Target, a DUF4424 domain-containing protein from an unclassified Acinetobacter: MKILNTLLFASLSVMSSFAAAQNFADGAKMVRYESLQDGSKSHVEYSYFYDDMEGEALQIKLLGPNRPNQLTGKVFGAVPHSPMAEDDAAEFRKMLKKLGISKASLDSGCHFKGRAQLEIIELEEWANHYDTDGNTAKIALDNIAIEKAPIYKCDGQGGLNR

Starting binder, a 117-residue nanobody (VHH): QVQLQESGGGLVQAGGSLRLSCAASGSSVSNYLVGWYRQAPGKQRELVAVIKGDSTLYADSVKGRFTISRDNAKNTVYLQMDSLRPEDTAVYYCNARRSPSSPIQYWGQGTQVTVSS

The predicted pose of the binder on its target:
Amino acid sequence: MKILNTLLFASLSVMSSFAAAQNFADGAKMVRYESLQDGSKSHVEYSYFYDDMEGEALQIKLLGPNRPNQLTGKVFGAVPHSPMAEDDAAEFRKMLKKLGISKASLDSGCHFKGRAQLEIIELEEWANHYDTDGNTAKIALDNIAIEKAPIYKCDGQGGLNR
Amino acid sequence: QVQLQESGGGLVQAGGSLRLSCAASGSSVSNYLVGWYRQAPGKQRELVAVIKGDSTLYADSVKGRFTISRDNAKNTVYLQMDSLRPEDTAVYYCNARRSPSSPIQYWGQGTQVTVSS
């Protein structure tokens, strides 16, 4: 009888929700989901693009089935999780490199799009229209696995469908 | 590309006031969404107030007591804190980013605010 655990390990990703909410005076609400940091990964589609108004952006779309169900299909801005207080461009460039993105600049209307498994340390989800603009995911840089190498496309569609 | 330095923290009695400053250099503060965050011992960092252009956002816990403002000529963002309470005790951090979900963020080193009863 042979071992079957290898297949199960590759296909499962669970983010345990410990959620805390913060309310804001204009009626906005932010919910923070924190990982148990057990090394579990989420399947994501990702897009790296340049927005003329907002600058560089890296978005991830959460894919099933091992995510909290209400987050399936939602889009977050991905940021590096840097517990050593390195919240600068160097940590972001390291994240892009680990996602297979080495091109130094982007043309307007162009993007890199790919698929990966990411360990998500923390999610912040906003409720109302600027809540979705502020949606962020902190990504562990030491636990990235590429599923589909990024493809560079210039089709005018930089963001992921929400 | 922007550097941030906080100042104005200190010890104050409950009911008192402090004004925090976030002085920016290397780029104009008007190009950024600028926020004040705070972190009390043993707690995660929380968002207190944000300013972008003419728009502001406040946490419920500080609305009516705290005011965020920007002086472009001095390249500085302020947090005026009135009617201070012991639960406002924390290290206060200034943060700058191009957009709410920008992957590149700039942080100051923080300034301590201690509110005694």
């Amino acid at each position: 009888m042979k071992i079957l655990n290898t297949l199960l390990f590759a296909s499962l990703s669970v983010m345990s929700s410990f959620a805390a909410a913060q309310n804001f005076a204009d009626g906005a609400k932010m919910v923070r989901y924190e990982s148990l940091q057990d090394g579990s990964k989420s399947h994501v589609e990702y897009s790296y693009f340049y927005d003329d108004m907002e600058g560089e952006a890296l978005q991830i779309k959460l894919l099933g089935p091992n995510r909290p169900n209400q987050l399936t299909g939602k889009v977050f801005g991905a940021v590096p999780h840097s517990p050593m207080a390195e919240d600068d461009a160097a940590e972001f460039r390291k994240m892009l490199k680990k996602l297979g993105i080495s091109k130094a600049s982007l043309d307007s209307g162009c993007h890199f799009k790919g698929r990966a498994q990411l360990e998500i340390i923390e999610l912040e989800e906003w409720a109302n229209h600027y809540d979705t603009d502020g949606n962020t995911a902190k990504i562990a840089l030491d636990n990235i696995a590429i599923e589909k190498a990024p493809i560079y496309k210039c089709d005018g569609q930089g963001g992921l469908n929400r | 590309q922007v550097q941030l330095q906080e100042s104005g923290g200190g010890l104050v009695q409950a009911g008192g006031s402090l004004r925090l400053s976030c002085a920016a250099s290397g780029s104009s503060v008007s190009n950024y969404l600028v926020g004040w965050y705070r972190q009390a011992p043993g707690k995660q960092r929380e968002l207190v107030a944000v300013i972008k252009g003419d728009s502001t956002l406040y946490a419920d816990s500080v609305k009516g007591r705290f005011t965020i403002s920007r002086d472009n000529a001095k390249n500085t963002v302020y947090l005026q804190m009135d009617s201070l309470r012991p639960e406002d005790t924390a290290v206060y951090y200034c943060n700058a980013r191009r957009s709410p979900s920008s992957p590149i963020q700039y942080w100051g080193q923080g300034t301590q605010v201690t509110v005694s009863s």

The site has two main patches. At one, the binder's framework and CDR2 lie along target residues Gln22 to Ala25, forming backbone hydrogen bonds and packing against the target's aromatic Phe24 and Trp126. At the other, CDR3 meets the target's nonpolar Ala57, Ala89 and Phe92 and its acidic Glu54, Glu56 and Asp133. Numbering is sequential along each chain and follows no antibody scheme.

All structures and outcomes here come from computation, with nothing measured. Each variant is built on and compared with the template, the best design up to that point.

## Variant 1: p.Ala59Ile

Adding p.Ala59Ile to the binder should make binding much weaker. In the template, CDR2 residue Ala59 rests against target Phe24; with isoleucine, the binder cannot be placed reliably. A larger, branched side chain probably crowds a spot where the neighbouring binder residues Tyr58 and Asp60 pair with the target backbone. Alanine stays.

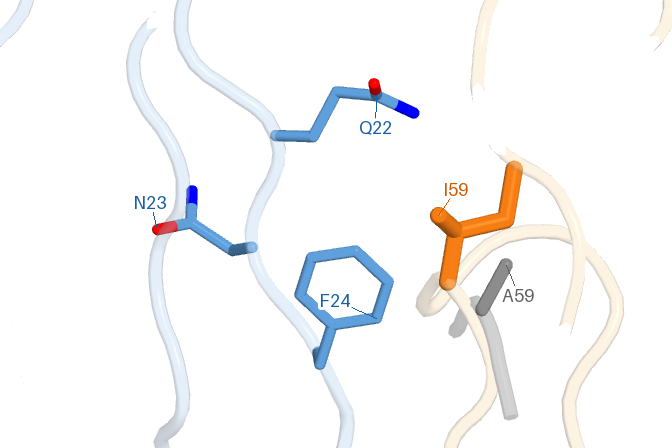
The p.Ala59Ile swap, with the old side chain in gray, the new one in orange and target Gln22, Asn23 and Phe24 in blue. Each close-up shows one of several predicted models, with close polar atoms joined by dashes; the text counts only contacts that most of the models share.

## Variant 2: p.Ser99Tyr

The p.Ser99Tyr swap enhances predicted affinity for the target. Serine and tyrosine at this CDR3 position both lie against target Glu54, but the ring may cover it more fully. Elsewhere, binder Arg45 gains a salt bridge to target Glu122 and a backbone hydrogen bond to target Arg32, while approaching that residue's like charge. Binder Gln44 loses its hydrogen bond to target Glu34, and binder Pro103 its contact with target Ala57. The benefit may therefore be partly indirect. Tyr99 enters the template.

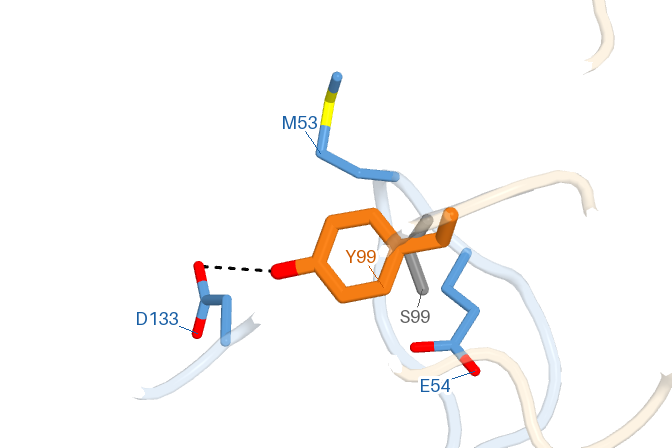
The p.Ser99Tyr swap beside target Met53, Glu54 and Asp133.

## Variant 3: p.Ile104Val

For the p.Ile104Val variant, modelled binding is far weaker than that of the template. CDR3 residue Ile104 sits against Asp88, Ala89 and Phe92 on a target helix, whereas the valine variant yields no dependable complex. Valine is only one carbon smaller, which suggests that the full reach of isoleucine is needed on this largely nonpolar surface. The swap is dropped.

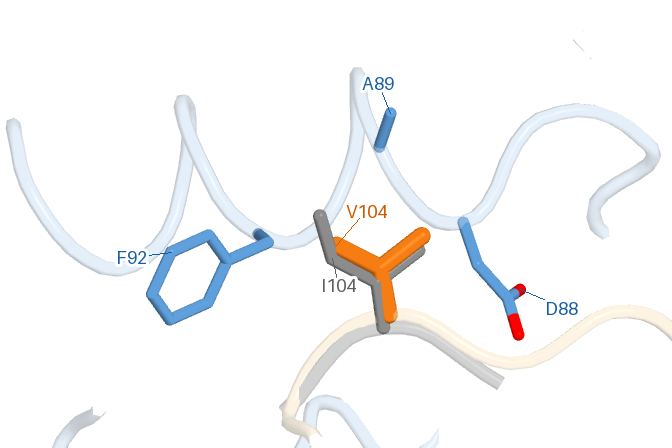
The p.Ile104Val swap with target Asp88, Ala89 and Phe92.

## Variant 4: p.Arg98Ser

Introducing p.Arg98Ser should tighten binding. Neither arginine nor serine at this CDR3 position keeps a lasting contact with the target, so the contacts do not explain the gain. An effect on loop shape is one possibility. Ser98 joins Tyr99 in the template.

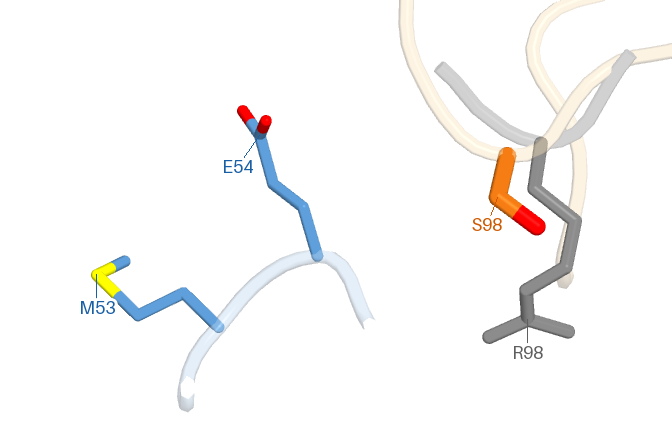
The p.Arg98Ser swap, shown with target Met53 and Glu54.

## Variant 5: p.Val50Trp

The p.Val50Trp swap is predicted to raise affinity. Val50 in CDR2 makes no consistent contact with the target, while the larger tryptophan just reaches target His129. The indole may fill spare room between the proteins, although so light a contact is only a tentative explanation. Trp50 is carried forward.

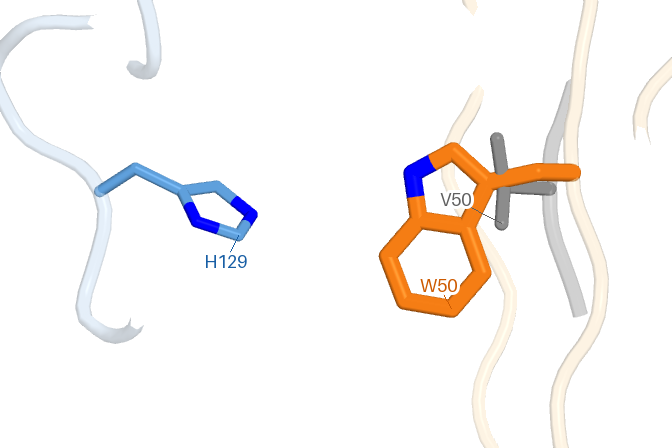
The p.Val50Trp swap and target His129.

## Variant 6: p.Ser101Thr

With p.Ser101Thr, computed binding is weaker than that of the template. CDR3 residue Ser101 nestles against target Asp133 and Gly134, hydrogen bonding to the Asp133 backbone through its hydroxyl and its own backbone. Threonine loses these bonds and lies against target Gly134 and Thr136. Binder Pro100 gains contact with Asp133, but binder Pro103 and Gln105 part from target Ala57 and Val79, respectively. The added methyl appears to nudge the loop out of position, and serine is retained.

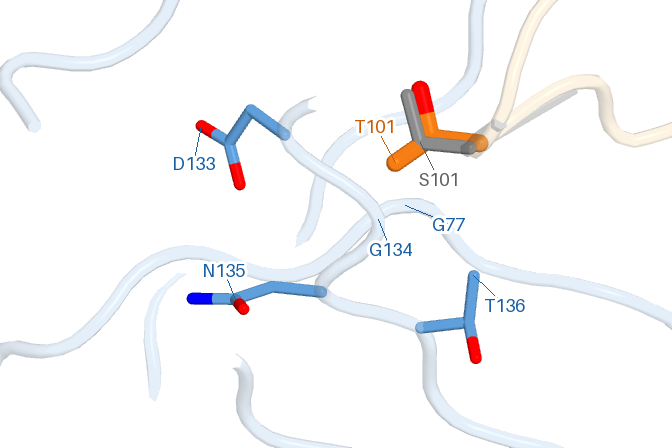
The p.Ser101Thr swap with target Gly77 and Asp133 through Thr136.

## Variant 7: p.Val29Ile

Adding p.Val29Ile should leave binding about the same. This CDR1 position has no persistent contact with the target as either valine or isoleucine, so the extra carbon presumably has nothing to engage. The template keeps valine.

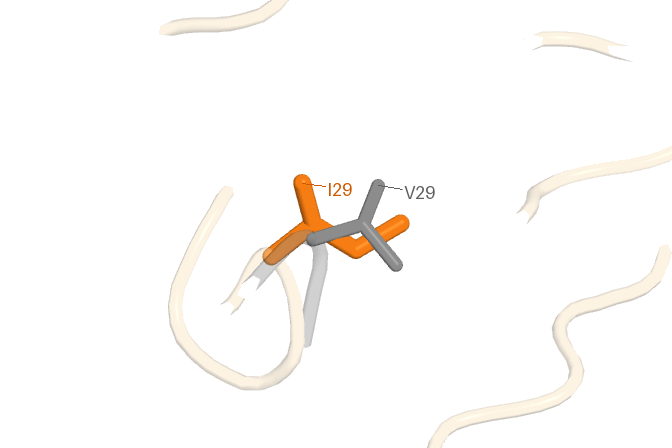
The p.Val29Ile swap, with no target residue near enough to draw.

## Variant 8: p.Ala59Ser

The p.Ala59Ser swap is roughly neutral for predicted affinity. Serine preserves the contact that alanine makes with target Phe24. In CDR3, Ser101 loses its backbone pairing with target Asp133, without an evident net cost. Taken with the isoleucine result, this suggests that small size matters more than polarity at binder position 59. The template is unchanged.

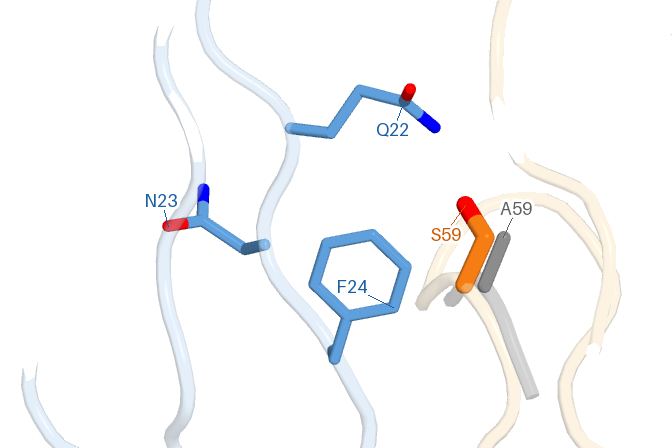
The p.Ala59Ser swap beside target Gln22, Asn23 and Phe24.

## Variant 9: p.Leu57Trp

The p.Leu57Trp variant is expected to bind far more weakly than the template. CDR2 residue Leu57 fits against target Phe24, Asp26 and Trp126, and no convincing binding arrangement emerges once it is replaced. Although tryptophan can pack well with other aromatics, its rigid rings are probably too bulky for this space. Leucine stays.

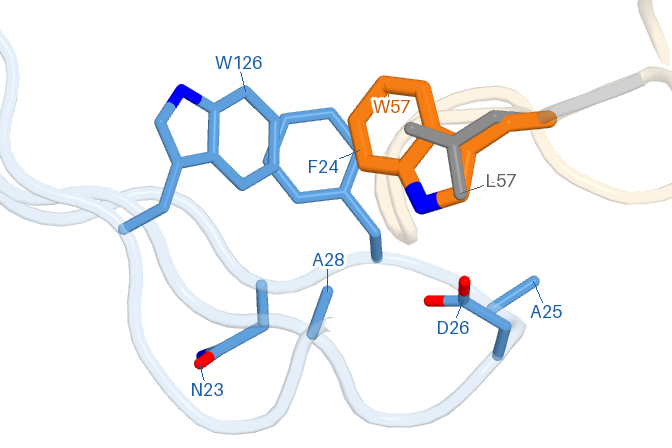
The p.Leu57Trp variant laid onto the template's pose, with target residues including Phe24, Asp26 and Trp126.

## Variant 10: p.Ser101Phe

Putting p.Ser101Phe into the binder should weaken binding greatly. Where serine bonds to the backbone of target Asp133, phenylalanine offers no hydroxyl and needs much more room, and the position of the binder becomes uncertain. Together with the milder loss for threonine, this points to a tight space beside target Asp133 and Gly134. The swap is not kept.

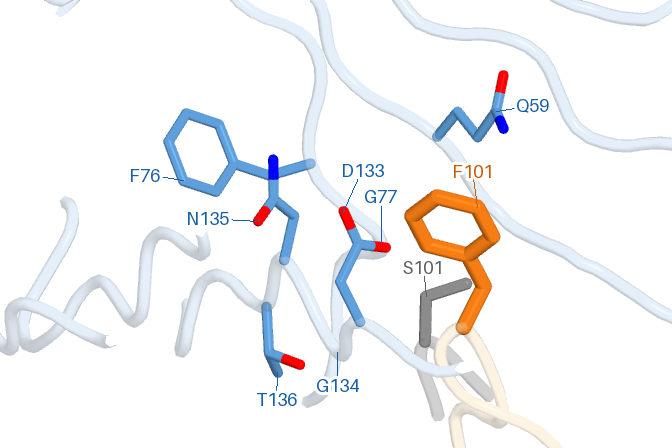
The p.Ser101Phe swap with target Gln59, Phe76, Gly77 and Asp133 through Thr136.

## Variant 11: p.Leu57Glu

The p.Leu57Glu swap sharply reduces predicted affinity. Leucine's packing against target Phe24, Asp26 and Trp126 gives way to a complex too uncertain to interpret. A carboxylate would likely be costly to bury against the aromatic rings and would be repelled by Asp26. Given the tryptophan result as well, the position seems to need a medium-sized hydrophobic residue, and leucine remains.

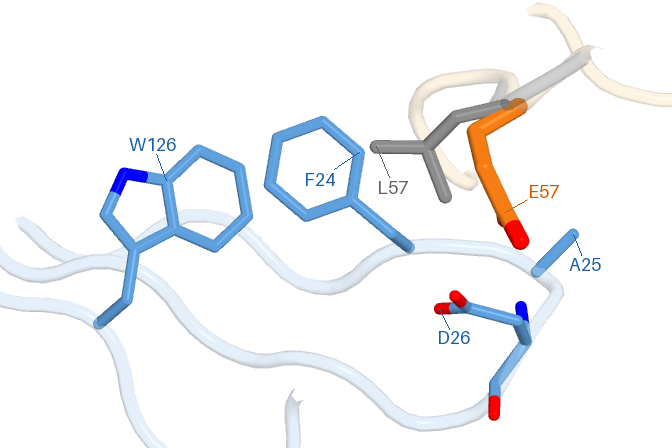
The p.Leu57Glu variant superimposed on the template's pose, with target Phe24, Ala25, Asp26 and Trp126.

## Variant 12: p.Tyr106Lys

For p.Tyr106Lys, modelled binding falls below that of the template. CDR3 residue Tyr106 only grazes target Asp88 and Ala89, while lysine forms a hydrogen bond to the backbone of target Glu86. A positive charge would seem to suit this acidic stretch, so the contacts leave the loss unexplained. The tyrosine ring may help support the binder's own loop, and it is kept.

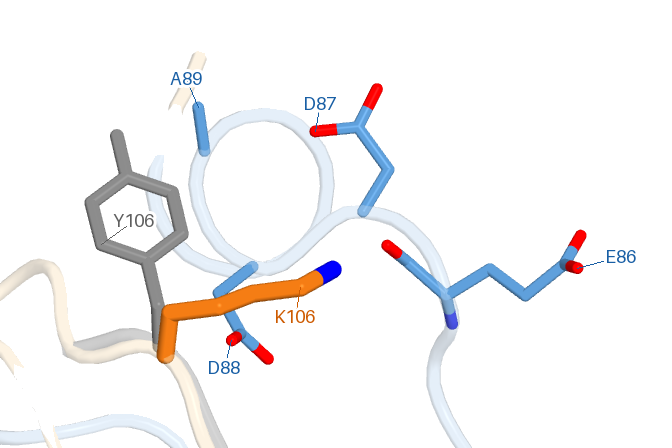
The p.Tyr106Lys swap alongside target Glu86, Asp87, Asp88 and Ala89.

## Variant 13: p.Arg97Leu

Adding p.Arg97Leu should make binding much weaker. Arg97 in CDR3 has no stable target contact, yet the leucine variant cannot be positioned with any confidence. Direct contacts do not account for this. Arginine may shape the loop or provide longer-range attraction to the acidic target surface, and the template retains it.

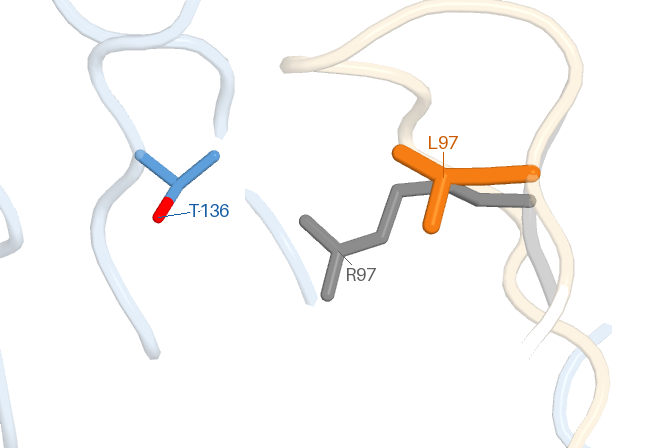
The p.Arg97Leu swap and target Thr136.

## Variant 14: p.Pro103Leu

The p.Pro103Leu swap is computed to lower affinity greatly. CDR3 residue Pro103 lies against target Ala57 and Phe92, and with leucine no trustworthy complex is obtained. Since leucine is also nonpolar, the likely requirement is proline's compact ring or its restraint on the backbone next to binder Ile104. Proline stays.

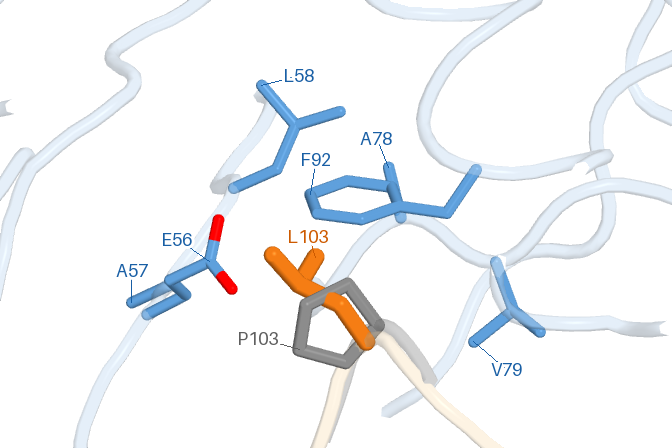
The p.Pro103Leu variant laid onto the template's pose, with target residues including Ala57, Val79 and Phe92.

## Variant 15: p.Gln105Gly

With p.Gln105Gly, predicted binding is far weaker than that of the template. CDR3 residue Gln105 leans on target Val79, whereas glycine only brushes target Asp88, and the binder shifts. Binder Arg97 gains a salt bridge to Asp88, and binder Pro100 meets target Gly134. In the framework, Gln44 loses its packing against target Glu34, and Arg45 loses its backbone hydrogen bond and like-charge approach to target Arg32. Removing the side chain probably both sacrifices packing and loosens the loop. The swap is discarded.

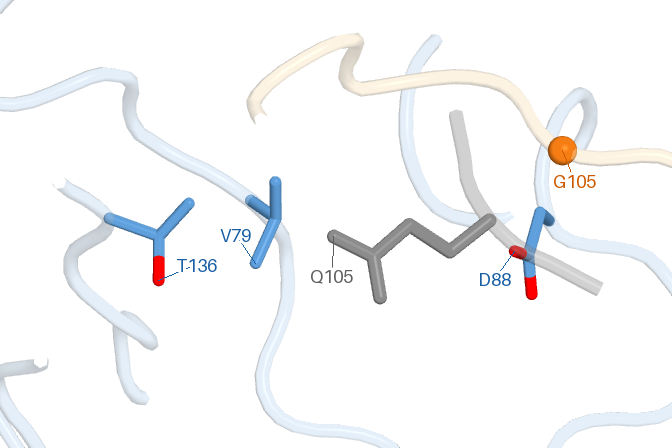
The p.Gln105Gly swap with target Val79, Asp88 and Thr136.

## The resulting design

The best design overall is p.Val50Trp/p.Arg98Ser/p.Ser99Tyr. Its predicted binding is far better than that of the starting nanobody, although confidence in the modelled interface is moderate.

Final sequence: QVQLQESGGGLVQAGGSLRLSCAASGSSVSNYLVGWYRQAPGKQRELVAWIKGDSTLYADSVKGRFTISRDNAKNTVYLQMDSLRPEDTAVYYCNARSYPSSPIQYWGQGTQVTVSS

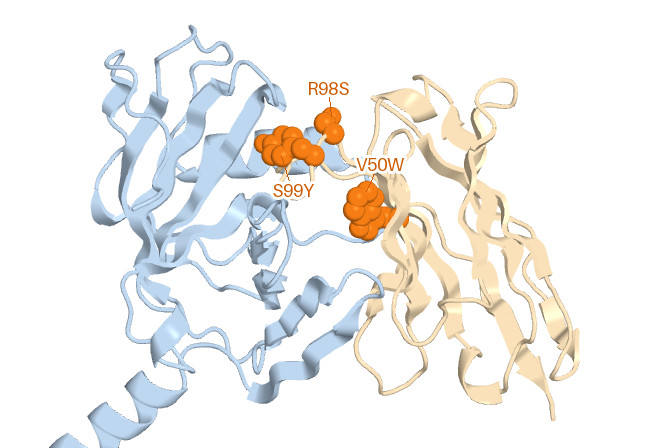
The whole final complex, with the target in pale blue, the binder in pale orange and the side chains that differ from the start as orange spheres.

## What the predictions favor

Around target Phe24 and Trp126, the predictions favor a close fit: a medium-sized hydrophobic leucine at binder position 57 and a small alanine or serine at 59. Binder Leu47, Tyr58 and Asp60 add backbone hydrogen bonds here, and Arg45 forms salt bridges with target Glu122 and Glu124, though no variant tests those binder positions.

In CDR3, they favor serine at 101 against the backbone of target Asp133, proline at 103 and isoleucine at 104 against target Phe92, and glutamine at 105 against target Val79. Larger aromatics help at binder position 99, beside target Glu54, and at CDR2 position 50, near target His129. Binder Arg97, Ser98 and Tyr106 are preferred to the alternatives tried, despite little or no direct contact.

The changes to avoid in the binder are added bulk at 57, 59 or 101 beyond these preferred residues, negative charge at 57, shorter side chains at 104 or 105, and leucine in place of Arg97 or Pro103.